# Editing a nanobody against an MPN domain protein

The target is an MPN domain-containing protein from a Salegentibacter species, and the sequence shown may be a single domain of that protein. Its site combines largely hydrophobic strands with neighbouring helices and loops.

Target sequence: MVDIKIVIKNALEKLASSLILVHNHPSGNAKPGENDKVQTRLLKEAAALFDISLLDHLIIAGDEYFSFADDGLI

Starting nanobody (VHH): QVQLQESGGGLEQPGGSLRLSCATSGVTSPIYLMGWYRQAPGKQRELVATFRSDGTTNYADFVEGRFTISRDNAKNTVYLQMNGLRPEDTAVYYCHALLEEGGGSYLLSYWGQGTQVTVSS

The structures here are computed rather than measured, so read every effect on binding as a prediction. Numbering is sequential along each chain and follows no antibody scheme.

The binder's third complementarity-determining region, CDR3, pairs backbone to backbone with the target strand from Ser17 to Val22. Its side chains also reach the target helix carrying Val7, Asn10, Ala11 and Lys14. Each candidate is made from the baseline, the best design so far, and compared with it. Edits are always to the binder, in CDR3 unless otherwise stated.

## Y106L

Y106L replaces a tyrosine that rests against target Val7 and Leu21 and hydrogen-bonds to Asn10. The edit is likely a setback for predicted binding. No reliable pose emerges. Leucine stays hydrophobic but lacks the ring and hydroxyl, suggesting that hydrophobicity alone is insufficient here.

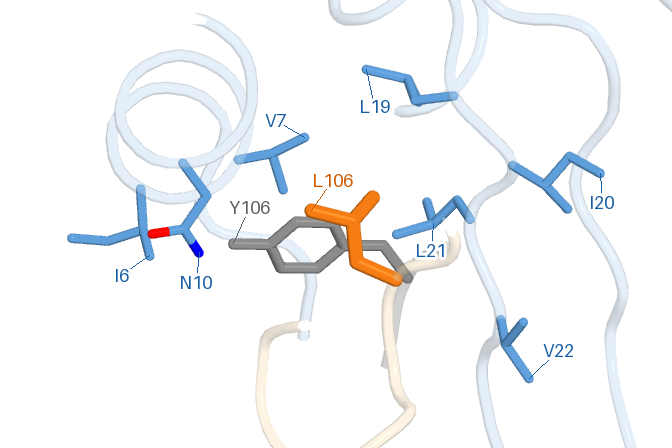
Y106L is shown with the old side chain in gray, the new in orange, and target residues including Val7, Asn10 and Leu21 in blue. Here and below, any dashes link polar atoms that lie close in one sampled model; the text goes by what most predictions agree on, which may be fewer bonds.

## Y106M and L107W

This candidate changes Tyr106 along with Leu107, which lies against target Ile20 and Val22. On the matter of this pair, predicted binding suffers. The binder cannot be placed with confidence. Losing the tyrosine may be enough to explain this, though tryptophan could also crowd the strand.

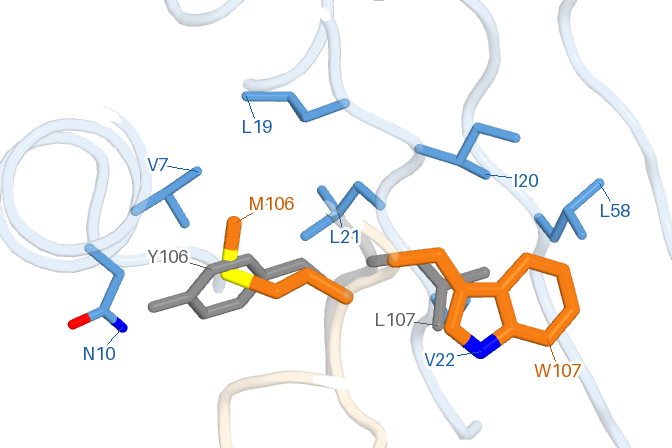
Y106M and L107W appear near target Val7, Asn10, Ile20 and Val22.

## S105R and Y106H

Arginine replaces Ser105, whose backbone bonds to target Val22, and histidine replaces Tyr106 beside the helix. If these edits go ahead, the baseline is expected to remain the better binder. The resulting pose is uncertain. Histidine has a ring, but perhaps one too small and polar to cover target Val7 and Leu21; arginine's effect cannot be separated.

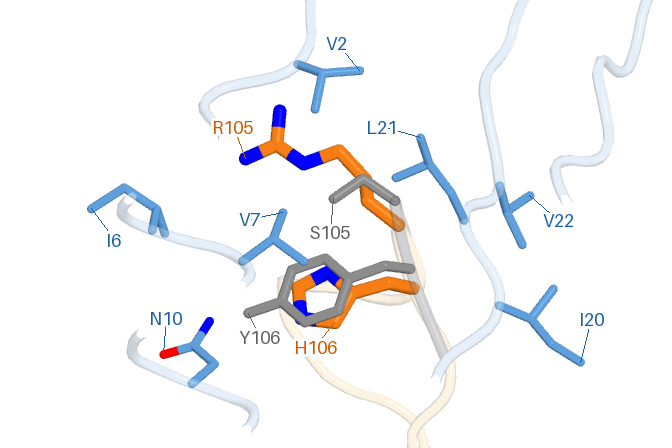
S105R and Y106H appear near target Val2, Val7, Asn10 and Val22.

## E101S and Y106L

Y106L returns with an edit to Glu101, which hydrogen-bonds to target Asn10 and forms a salt bridge with Lys14. The combination is a predicted setback. It yields no dependable pose, plausibly because both side chains that bond to target Asn10 are gone. Since Y106L is unfavorable alone, this says little about Glu101.

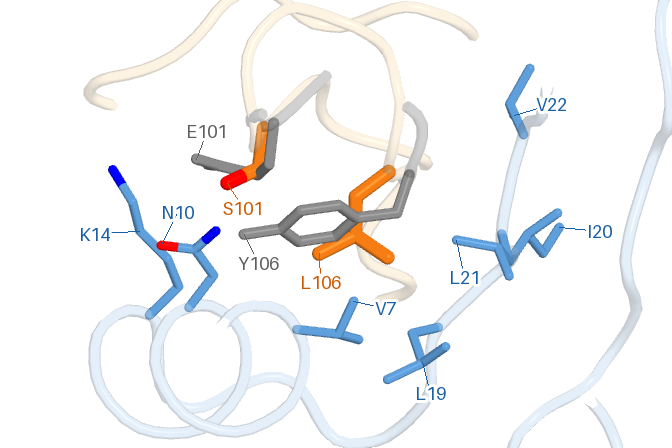
E101S and Y106L are drawn with target Val7, Asn10, Lys14 and Leu21.

## S105M and L107M

Methionines replace Ser105 and Leu107, backbone partners of target Val22 and Ile20 respectively. With these edits, modelled binding is essentially unaffected, and the baseline stays. Both backbone bonds survive. Met105 reaches target Val2 and binder Gln1 bonds to the backbone of target Glu13, but Met107 loses leucine's packing. The gains and losses may cancel.

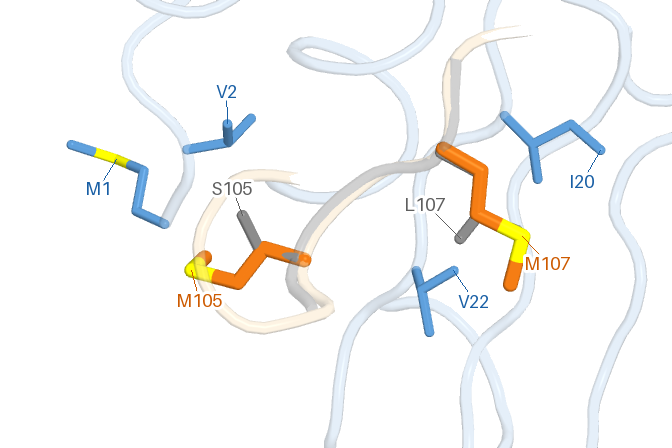
S105M and L107M are drawn with target Met1, Val2, Ile20 and Val22.

## S105L and S109Y

These edits alter both ends of the strand pairing. Ser105 bonds to target Val22, while Ser109 makes backbone bonds with target Ser17 and Ser18 and a further hydrogen bond to Ser18. If the pair goes ahead, the baseline is predicted to bind better. No trustworthy pose results. Tyrosine may be too large for the serine's place, although leucine could share the cost.

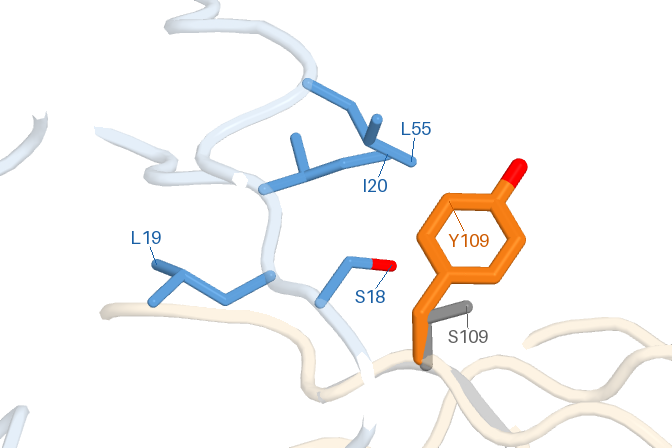
S109Y is shown beside target Ser18, Leu19, Ile20 and Leu55.

## E101T and Y110W

Threonine replaces Glu101, the partner of target Asn10 and Lys14, and tryptophan replaces Tyr110, which rests on target Ala16. In predicted binding this is likely a wash, and neither edit is kept.

Thr101 makes no lasting contact, while Trp110 covers target Lys14 through Ala16 and bonds to the backbones of Lys14 and Leu15. Elsewhere, binder Tyr106 gains contact with target Val2, and binder Ser29, Leu98 and Leu107 lose contacts. The larger ring may offset these losses and the missing salt bridge.

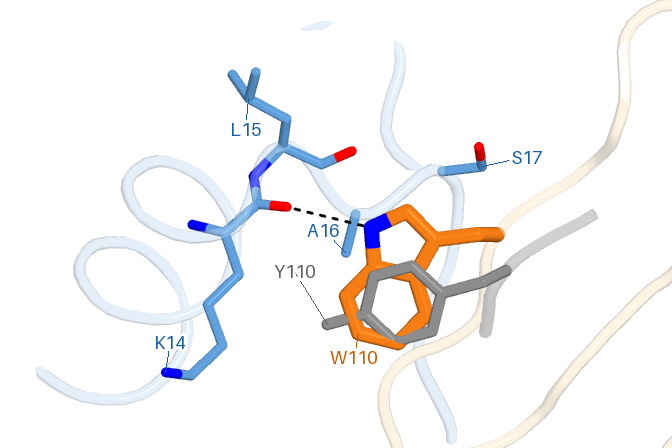
Y110W is shown beside target Lys14, Leu15, Ala16 and Ser17.

## G104F and S105T

Phenylalanine replaces Gly104, which only grazes target Val22, and threonine replaces Ser105, that valine's backbone partner. On the matter of this pair, predicted binding improves, and the candidate becomes the baseline. Phe104 now packs against target Val22 while Thr105 keeps the backbone bond. Burying hydrophobic surface is a plausible reason, but threonine's preference for strand conformations may also help.

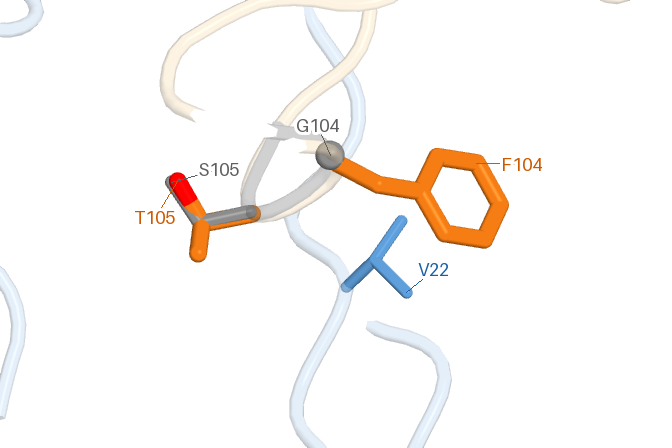
G104F and S105T appear with target Val22.

## R52Y and N58K

These edits fall in CDR2, where neither Arg52 nor Asn58 touches the target consistently. If they go ahead, the baseline is expected to be roughly matched as a binder, so it stays. Tyr52 and Lys58 likewise find no stable partner, which probably explains the lack of change.

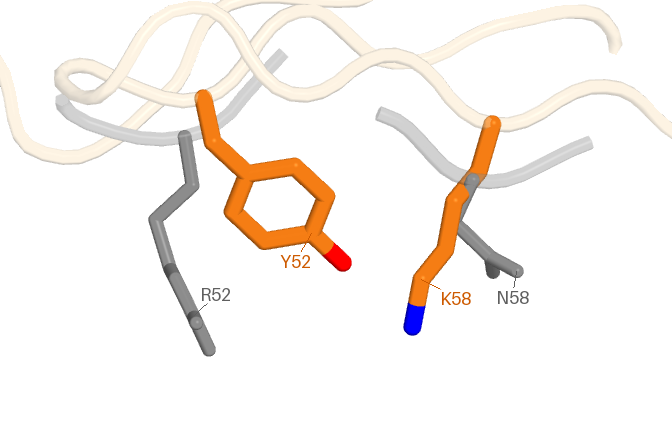
R52Y and N58K are shown with no target residue near enough to draw.

## L98A

L98A shortens a side chain that leans on target Ile20. It is likely an improvement in predicted binding, and it is carried forward.

Ala98 only brushes Ile20, but binder Phe104 now reaches target Ile60 and binder Leu108 reaches target Asn10. Binder Ser29 and Tyr110 lose contacts with target Lys14, and Ser109 loses its packing against target Ser18. Removing bulk may let CDR3 settle more favorably, so a residue that touches the target is not necessarily helping.

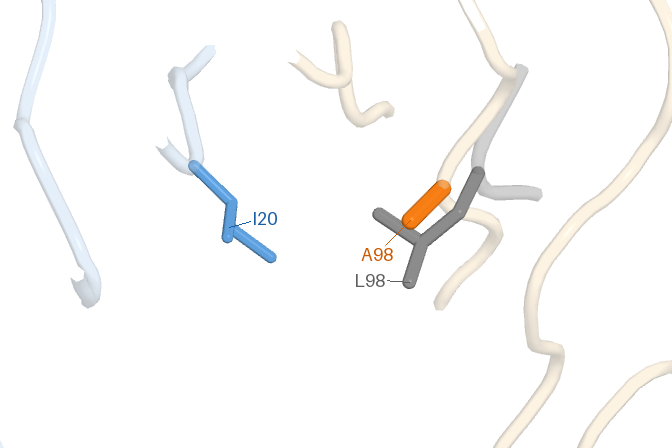
L98A appears with target Ile20.

## N58K and A98G

Lysine again replaces Asn58 in CDR2, still without a steady partner, while glycine replaces Ala98 at the edge of target Ile20. With this pair, computed binding improves, and both edits enter the baseline.

Lys58 forms a salt bridge with target Asp70, and Gly98 has no persistent contact. Binder Tyr110 gains a bond to the backbone of target Lys14, and framework Trp111 one to target Ser18. Binder Leu108 and Ser109 release target Leu19 and Ser17 respectively. Because Lys58 found no partner earlier, trimming position 98 may allow a shift that brings the charges together, though neither edit is isolated.

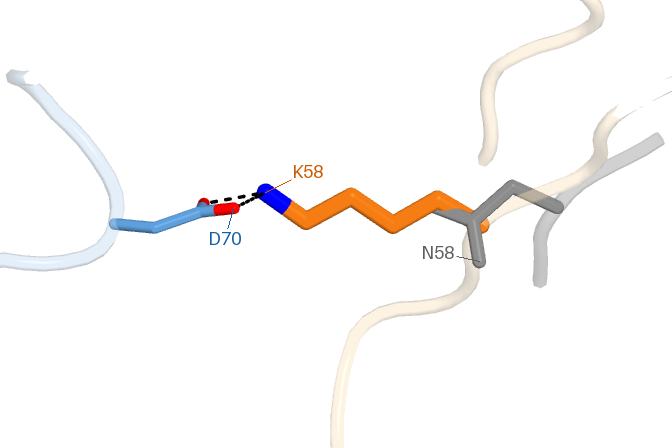
N58K is drawn with target Asp70.

## L108Q and Y110D

Glutamine replaces Leu108, which nestles among target Asn10, Ala11, Lys14 and Ala16, and aspartate replaces Tyr110 beside Lys14 and Ala16. If these edits go ahead, the baseline is predicted to be by far the better binder. No convincing pose is found. Polar replacements probably cover this patch poorly and are costly to withdraw from water.

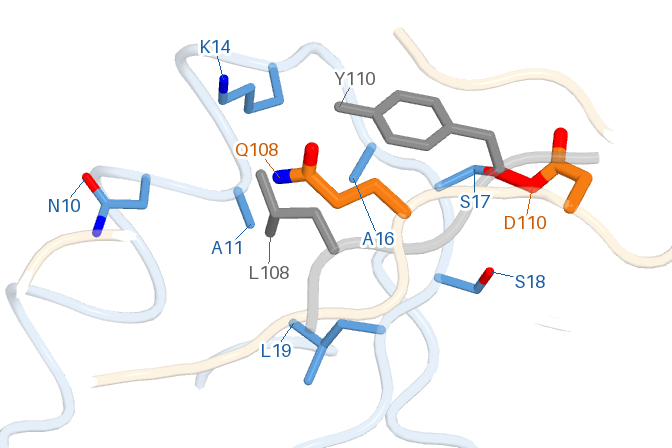
L108Q and Y110D appear near target Asn10, Ala11, Lys14 and Ala16.

## K58S and L108G

This candidate changes Lys58, the CDR2 partner of target Asp70, and Leu108, seated against the target helix. The pair is likely a large setback for predicted binding. The binder's placement becomes uncertain. Serine cannot make the salt bridge and glycine presumably leaves a cavity, but their shares of the loss are unknown.

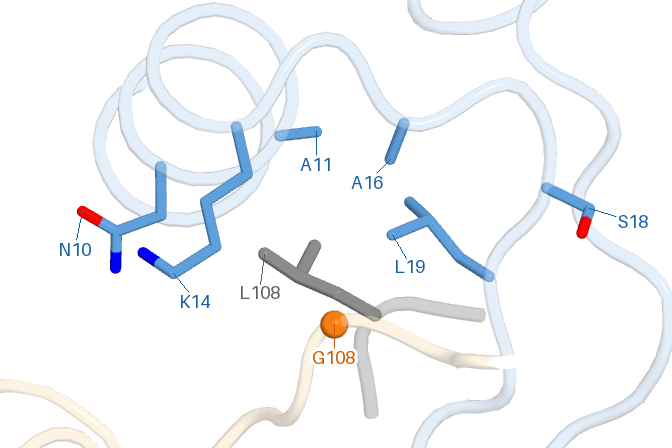
L108G is shown among target Asn10, Ala11, Lys14 and Ala16.

## Y110N

Y110N removes the ring that lies on target Ala16, at a position that also bonds to the backbone of target Lys14. On the matter of Y110N, modelled binding suffers greatly. Asn110 merely skims target Leu15 and Ser17. Together with the tolerated tryptophan, this suggests that the position needs the reach and surface of a large aromatic side chain.

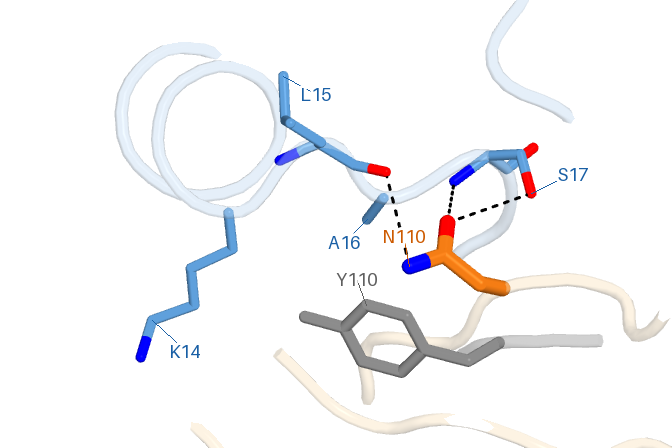
Y110N is drawn with target Lys14, Leu15, Ala16 and Ser17.

## T105N and S109P

Asparagine and proline replace Thr105 and Ser109, backbone partners of target Val22 and Ser18 respectively. If the pair goes ahead, the baseline is expected to bind much better. The complex has no well-defined pose. Proline lacks both an amide hydrogen and serine's hydroxyl, so it may break the strand pairing; asparagine may also contribute.

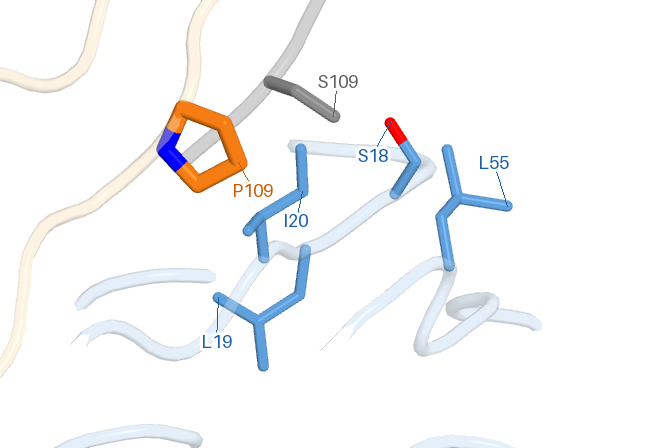
S109P appears beside target Ser18, Leu19, Ile20 and Leu55.

## Y32W and L108K

Tryptophan replaces Tyr32 in CDR1, which lightly touches target Leu58 and Ile60, and lysine replaces Leu108 against the helix. The combination is predicted to be a severe setback. No reliable arrangement emerges. A positive charge probably fits poorly in a nonpolar recess next to target Lys14, while the tryptophan's effect remains unknown.

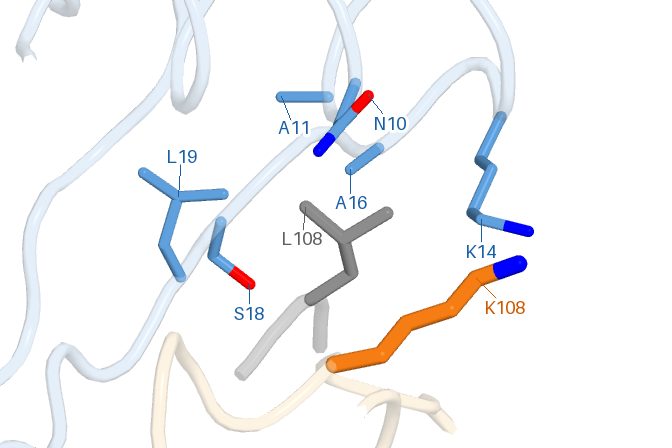
L108K is shown among target Asn10, Ala11, Lys14 and Ala16.

## L108R and S109N

These edits change the helix-facing Leu108 and its neighbour Ser109, which bonds to target Ser18. With this pair, predicted binding suffers heavily. The pose is again in doubt. Arginine may bring too much bulk and charge to the recess, and asparagine may disturb the strand contact.

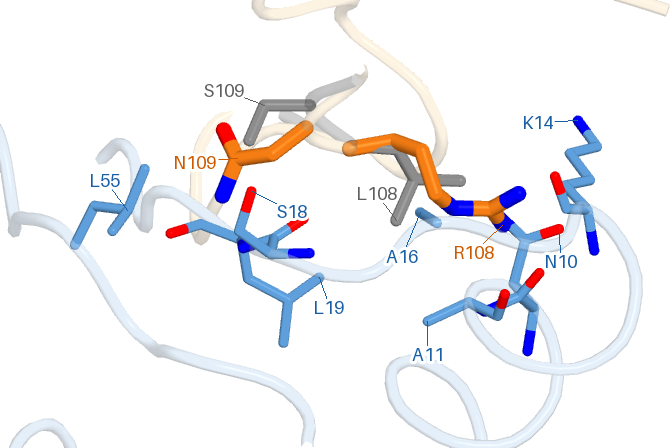
L108R and S109N are laid onto the baseline's pose, near target Asn10, Lys14, Ala16 and Ser18.

## H96V and L107I

Valine replaces His96, which rests on target Leu55, and isoleucine replaces Leu107 over target Ile20 and Val22. If these edits go ahead, the baseline is predicted to remain much the stronger binder.

Ile107 keeps leucine's packing and backbone bond, whereas Val96 has no steady contact and binder Phe104 loses target Ile60. This points toward the loss of His96, but isoleucine's different branching could also shift the loop.

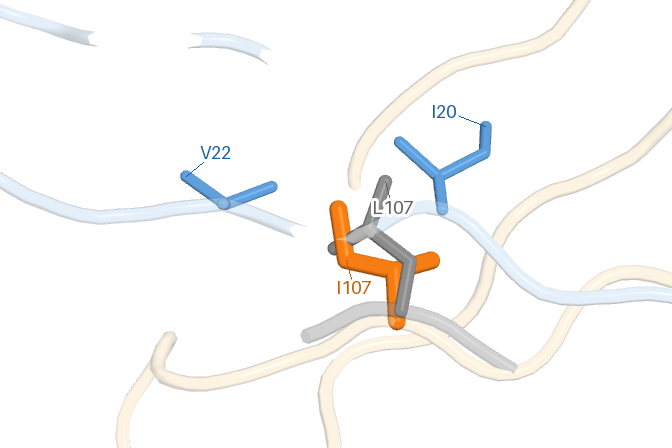
L107I is drawn with target Ile20 and Val22.

## Y110P

Proline replaces Tyr110, the partner of target Ala16 and the Lys14 backbone. Y110P is likely a major setback for predicted binding. The binder finds no settled pose, probably because proline removes the aromatic surface and constrains the backbone beside the paired strand.

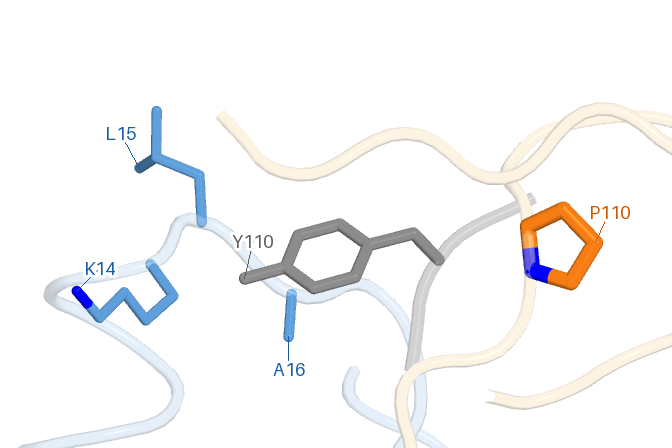
Y110P appears beside target Lys14, Leu15 and Ala16.

## The design with N58K, L98G, G104F and S105T

The best design overall is the candidate made by N58K and A98G, which also inherits G104F and S105T. It is predicted to bind far better than the starting nanobody, and its interface is modelled with confidence.

Final sequence: QVQLQESGGGLEQPGGSLRLSCATSGVTSPIYLMGWYRQAPGKQRELVATFRSDGTTKYADFVEGRFTISRDNAKNTVYLQMNGLRPEDTAVYYCHAGLEEGGFTYLLSYWGQGTQVTVSS

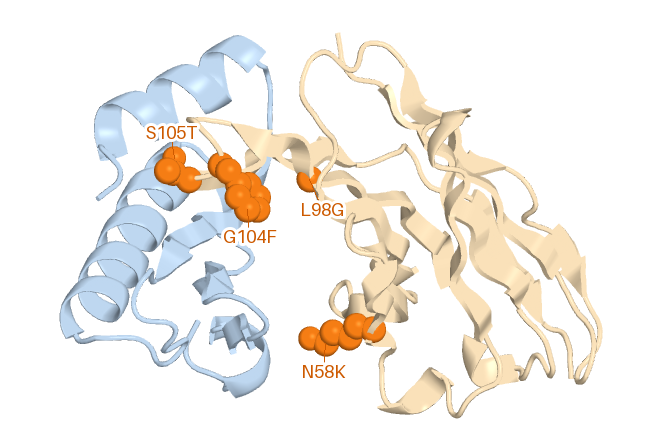
The final complex shows the target in pale blue and the binder in pale orange, with side chains that differ from the start as orange spheres.

## What this target wants from a binder

The predictions favor a CDR3 that pairs with the target strand through binder positions 105, 107 and 109. Threonine, leucine and serine serve there in the best design, although methionines at 105 and 107 are tolerated together. Along the target helix and adjoining loop, the predictions favor tyrosine at binder position 106, leucine at 108 and a large aromatic residue at 110. The evidence for Leu108 and Ser109 is consistent but comes entirely from paired edits.

Around this core, the favored binder has Phe104 over target Val22 and Ile60, His96 against target Leu55, a very small residue at 98, and Lys58 within reach of target Asp70. The predictions argue against smaller or nonaromatic replacements at 106 and 110, polar or charged residues or glycine at 108, and added bulk or proline at 109.